Q: A lysine projects from a helix in the site on our target, preprotein translocase subunit SecB from unclassified Candidatus Altiarchaeales. The binder is a nanobody, numbered sequentially and not by an antibody scheme.

Target: MPVINVRITNINGNRNEKAKIKDNIEIKSNFRIVSTKMEKDNSGENLLRVNFSFDVQYNPSVGDIELKGYLLYKSPDLNKLVKESDDKITLEPDIIKEISTVILRESLLESSMIARKLRLPVPIRLPEITAKFQATEFAKAS

Starting binder: QVQLVESGGGLVQAGGSLRLSCAASGSTSGIILMGWYRQAPGKQRELVAAITNQGSISYADSVKGRFTLSRDNAKNTVYLQMNSLKPEDTAVYYCNVFKFADYWGQGTQVTVSS

Structure prediction before any mutation:
């Protein structure tokens, strides 16, 4: 029943044109929650705003991609999932698992598109086709 | 993809201490959460303590002040220091790692006798 609305608001990507792409490239992805805030929607129901960042580093010095954004989380159980004190908000693991899954999915898809534009390897594992081919005839193109 | 090795359980008298450890191996980059859950006979599995990749720690109310979770990032290992143990802490303790999905250890029995 939780409602999660994700928006990416900033995209930054860089490729070092002098780097050799054919060497071993180490791809490191990093997700972080930057800040959180309890808010109310127009109907007065509680929601949680989560500001996040996601970055992909292509080492050594091959390139990088950085995304920033936020999500809005609504749930009838929000008071059980979020503990608020005077100067901090503590999230229960279940809500962290849920929001991080959504953020990672959207961020990996978006960063993959940016990686392609920059001619960097995509930062996700793509499925492999496992097929046994024999010589096959094809029509000649006109 | 992630394998977990748990250790440190056992039998202890009430008021005693135990230290659980869980080492993660395999595809460990990008872990979001590491921690411990427990399940007593006839009860549902419940959170004990968890730490995020940013160092934030969450504890169940029933263990706050008695249990301390810590992490060795270089070894991808979490430790649960359990002090002032009570018979109510008797359960199977499961290591949990979250990286896009949950990974669970096989569990280690903790028994607290009166």

How do they meet?

A: Every structure here is predicted, and every binding verdict is computed from those structures, not measured. The lysine, target K97, forms a salt bridge with binder D102, hydrogen-bonds to binder Y37 and touches binder L33 and F98. The target site combines a helical face, from P93 to L108, with strand residues S29 to I33 and F54. Each variant is built on the best design so far, the incumbent, and compared with it.

Q: Does N96S, in CDR3, sacrifice binding strength?

A: No, predicted strength is about the same, and the incumbent stays. Binder N96 only grazes target K97 and serine makes no lasting contact, so there seems little to lose.

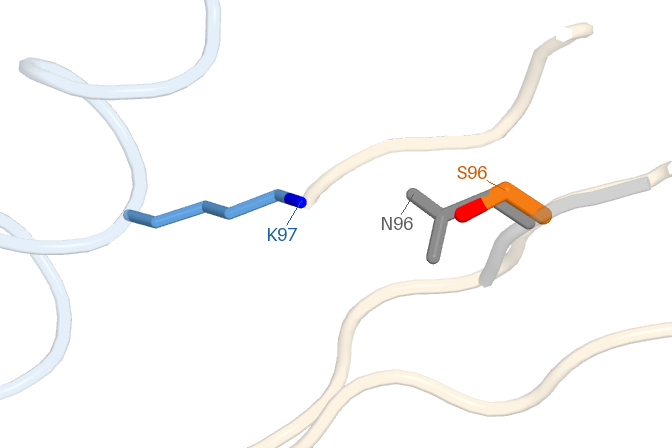
N96S beside target K97, with the old side chain gray, the new one orange and the target blue. In every panel, a dashed line is a polar contact in that particular model; the text goes by what most predictions agree on, which may be fewer bonds.

Q: Would L33V, in CDR1, make the nanobody bind any differently?

A: Yes, far more weakly in the prediction. Binder L33 rests against target P93, I96 and K97, whereas the valine variant has no reliable pose. Valine is also hydrophobic, but probably too short to span that patch.

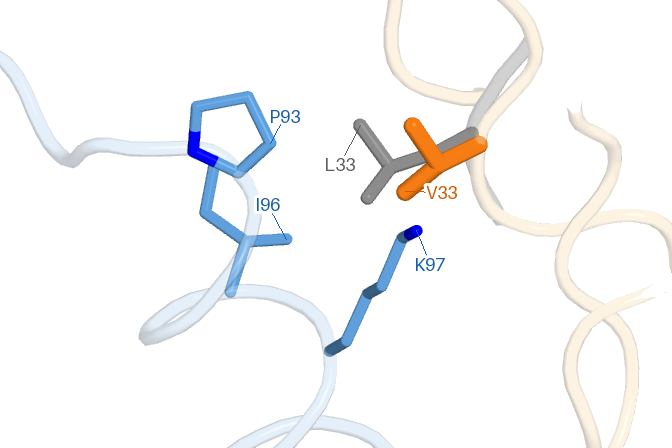
L33V with target P93, I96 and K97.

Q: Q54L, in CDR2: keep or toss?

A: Toss; predicted binding worsens sharply. Binder Q54 lies against target R32 and I33 and hydrogen-bonds to the backbone of I33. With leucine, the placement becomes uncertain. Its side chain cannot form hydrogen bonds, which suggests that this strand needs a polar partner.

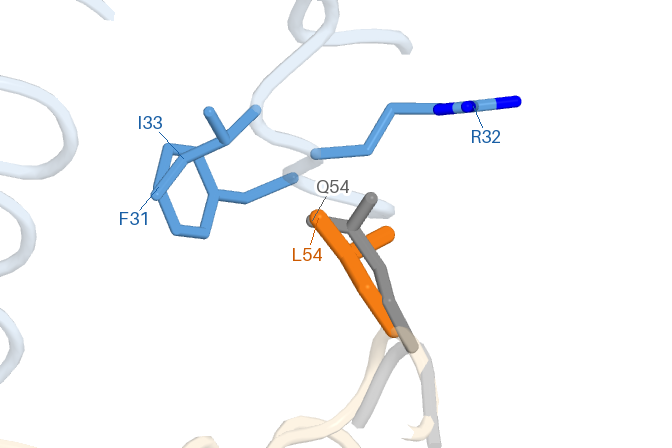
Q54L, laid onto the incumbent's pose, with target F31, R32 and I33.

Q: Would the I32Y variant, altered in CDR1, outcompete the incumbent?

A: No, it is predicted to lose badly. Binder I32 fits between strand and helix, touching target F31, S100 and L104. Tyrosine yields no dependable complex, perhaps because its ring and hydroxyl are too much for that largely nonpolar space.

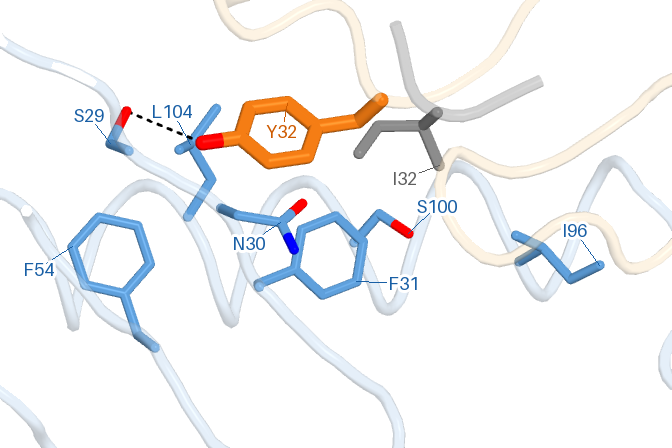
I32Y among target residues including F31, S100 and L104.

Q: Does F98W, in CDR3, cost any strength?

A: No, predicted strength improves, making this the incumbent. Binder F98 touches target K97, and the larger tryptophan also reaches S100, which may explain the gain. Elsewhere, binder F100 picks up target S100 and T101, and binder S58 hydrogen-bonds to target E92. In exchange, binder N53 loses its bond to the backbone of target F31, and binder Q54 leaves target R32.

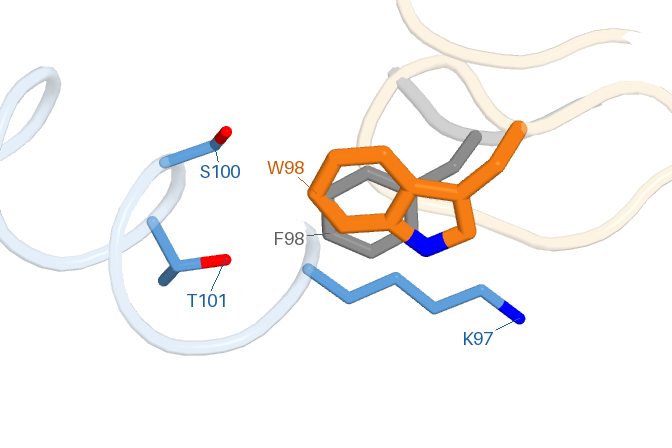
F98W with target K97, S100 and T101.

Q: Would S58Y in CDR2, together with W98F, change binding?

A: Essentially not, by prediction, so the incumbent retains S58 and W98. Tyrosine trades serine's hydrogen bond for packing against target E92 and P93, while binder residues 98 and 100 give up their added helix contacts. Other contacts form, including binder I32 with target L104 and binder Y37 with target K97. Since this variant is simply the starting design plus S58Y, tyrosine seems to offset the loss of tryptophan.

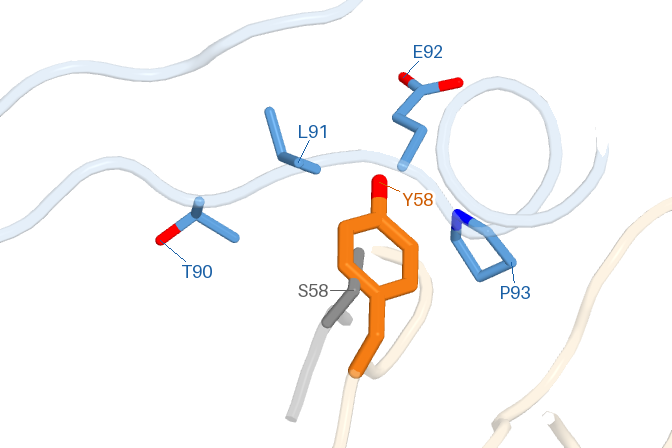
S58Y with target T90, L91, E92 and P93.

Q: L33G, in CDR1: keep or toss?

A: Toss; modelled binding is far worse. Glycine removes the side chain that covers target P93, I96 and K97, and no trustworthy pose emerges. Taken with valine, this suggests that leucine's reach matters.

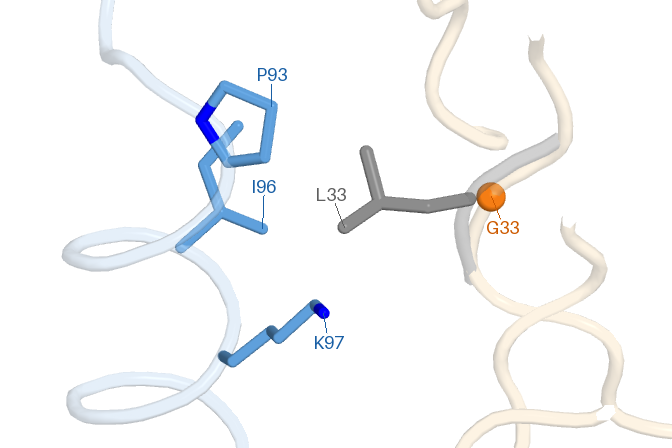
L33G, laid onto the incumbent's pose, with target P93, I96 and K97.

Q: Would a variant with S58D in CDR2 and F100I in CDR3 outcompete the incumbent?

A: No, it is expected to lose heavily. In the incumbent, S58 bonds to target E92, and F100 covers target F31, S100, T101 and L104. The variant cannot be placed reliably. Aspartate might repel E92, and isoleucine might cover less than the ring does, but their effects cannot be separated.

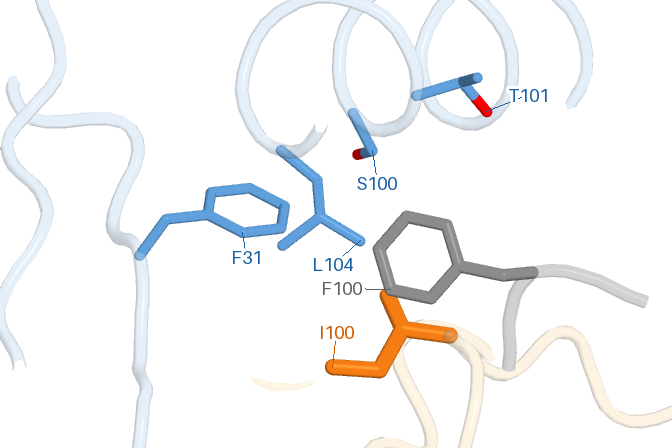
F100I, laid onto the incumbent's pose, with target F31, S100, T101 and L104.

Q: Does S58G alone sacrifice strength?

A: Yes, predicted strength drops. Serine's hydrogen bond to target E92 disappears, and glycine makes no steady contact in its place. The missing hydroxyl or a looser backbone could be responsible.

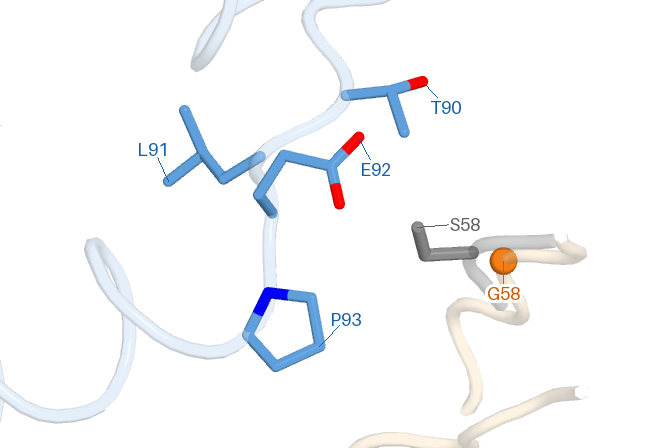
S58G with target T90, L91, E92 and P93.

Q: Would G30L, in CDR1, leave binding any different?

A: Yes, it is predicted to be stronger, and L30 is carried forward. Binder G30 has no stable contact, whereas leucine reaches target S29, N30, F54, L104 and L108. It probably helps by burying a hydrophobic patch between strands and helix. Binder I32 also regains target S100 and L104, and binder N53 its backbone bond to target F31. Losses include the bond from binder S58 to target E92 and a salt bridge from binder D61 to target K83.

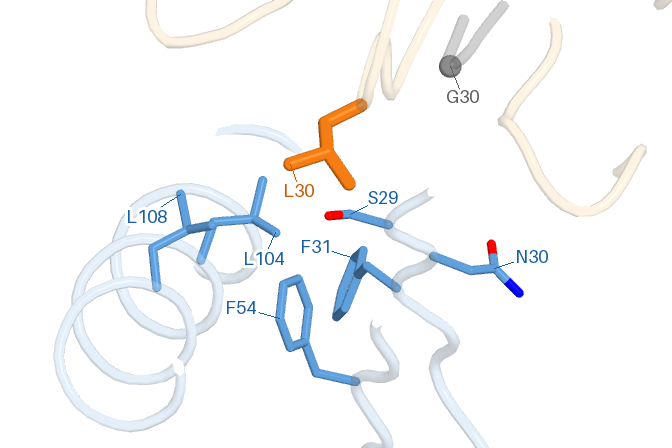
G30L with target S29, N30, F31, F54, L104 and L108.

Q: A50L, in CDR2: keep or toss?

A: Keep; computed binding improves, giving a new incumbent. Binder A50 hardly reaches target P93, while leucine sits against it. Proline's ring is nonpolar, so a longer aliphatic side chain plausibly closes a gap.

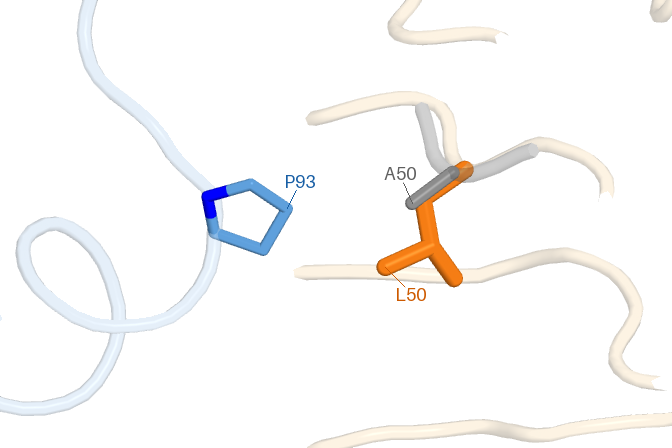
A50L beside target P93.

Q: Would L50V combined with W98F outcompete that incumbent?

A: Yes, the prediction is that it would, and both are carried forward. Valine still touches target P93. Phenylalanine keeps target K97 but drops tryptophan's contacts with S100 and T101. Meanwhile, binder T52 meets target I96, and binder N53 settles against target F31. The smaller pair may let CDR2 seat better, though neither substitution can take the credit alone. Tryptophan's earlier advantage may depend on its surroundings.

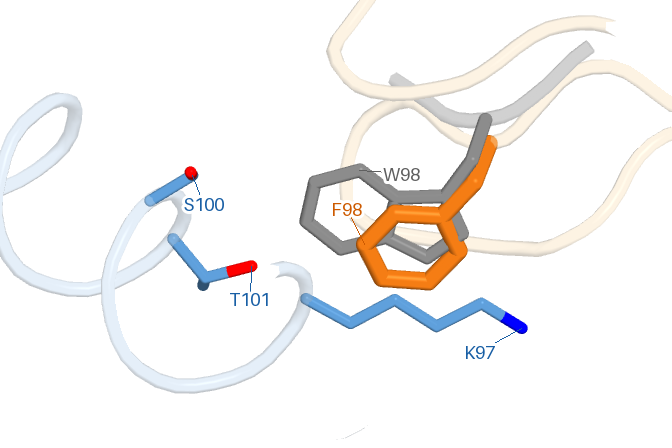
W98F with target K97, S100 and T101.

Q: Does L30G in CDR1, with N53F in CDR2, sacrifice strength?

A: Yes, a great deal in the prediction. Glycine abandons leucine's whole patch. Phenylalanine touches target F31 and I33 but lacks asparagine's backbone hydrogen bond. Binder I32, V50 and T52 also lose target L104, P93 and I96, respectively. Removing L30 is probably costly in itself, so the effect of N53F remains unclear.

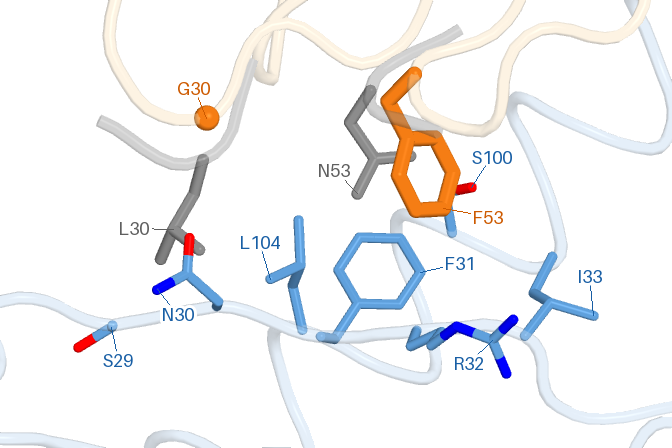
L30G and N53F with target S29 to I33, S100 and L104.

Q: Would L30G with F100R, in CDR3, bind any differently from the incumbent?

A: Yes, far more weakly, as modelled. The leucine contacts vanish again, and where binder F100 touches target T101, L104 and R105, arginine keeps only L104. A positive charge near target R105 may be unfavorable. However, binder I32, V50 and T52 lose the same contacts as in the previous variant, hinting that the shared L30G contributes.

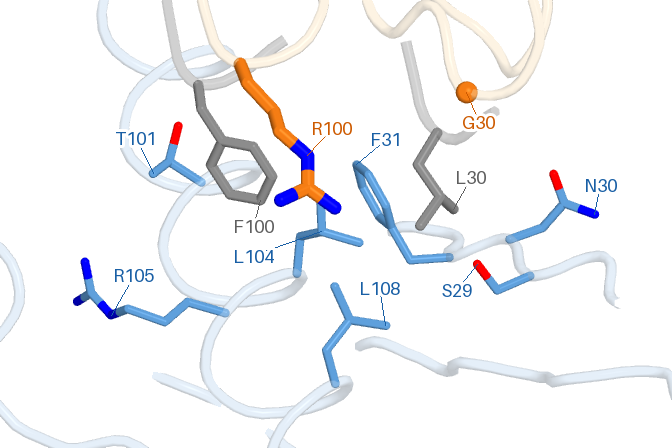
L30G and F100R with target S29 to F31, T101, L104, R105 and L108.

Q: D102W, in CDR3: keep or toss?

A: Toss; expected binding falls steeply. Binder D102 pairs with the charge of target K97, and the tryptophan variant finds no convincing pose. Losing the salt bridge is a likely cause, though the added bulk could matter too.

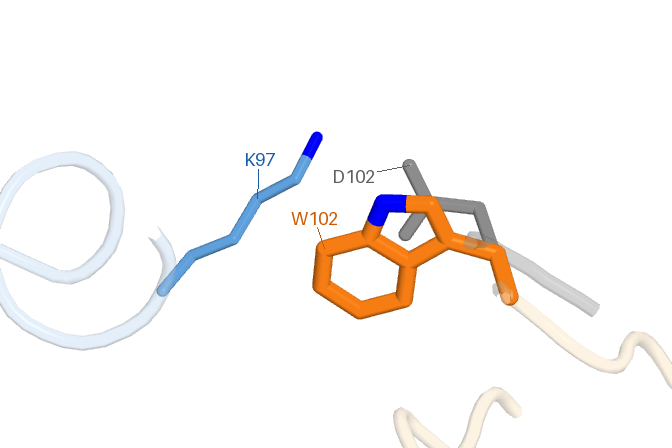
D102W beside target K97.

Q: Which design comes out best overall?

A: The one with G30L and A50V, and with position 98 back to phenylalanine. It is predicted to bind far better than the start, with a confidently modelled interface.

Final binder: QVQLVESGGGLVQAGGSLRLSCAASGSTSLIILMGWYRQAPGKQRELVAVITNQGSISYADSVKGRFTLSRDNAKNTVYLQMNSLKPEDTAVYYCNVFKFADYWGQGTQVTVSS

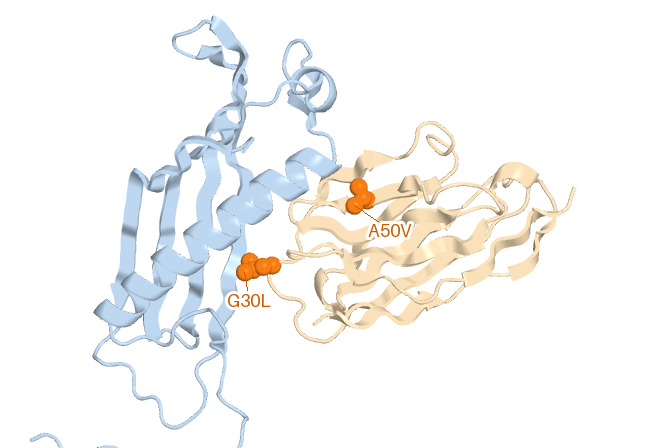
The whole final complex, with the target pale blue, the binder pale orange and the side chains that differ from the start as orange spheres.

Q: What does this target want from a binder?

A: The predictions favor well-sized aliphatic side chains in CDR1: L30 on the patch around target F54, L104 and L108, I32 between strand and helix, and L33 against target P93 and K97. In CDR2, they favor valine or leucine at 50 against target P93, with the amides of binder N53 and Q54 bonding to the target strand's backbone. In CDR3, they favor aromatic rings at 98 and 100 along the helix and an acidic D102 facing target K97. The case for binder N53 and F100 is less direct, since neither is changed alone.

They disfavor glycine at binder positions 30 and 58, a shorter side chain at 33, tyrosine at 32, and replacing the polar Q54 or D102 with a hydrophobic residue.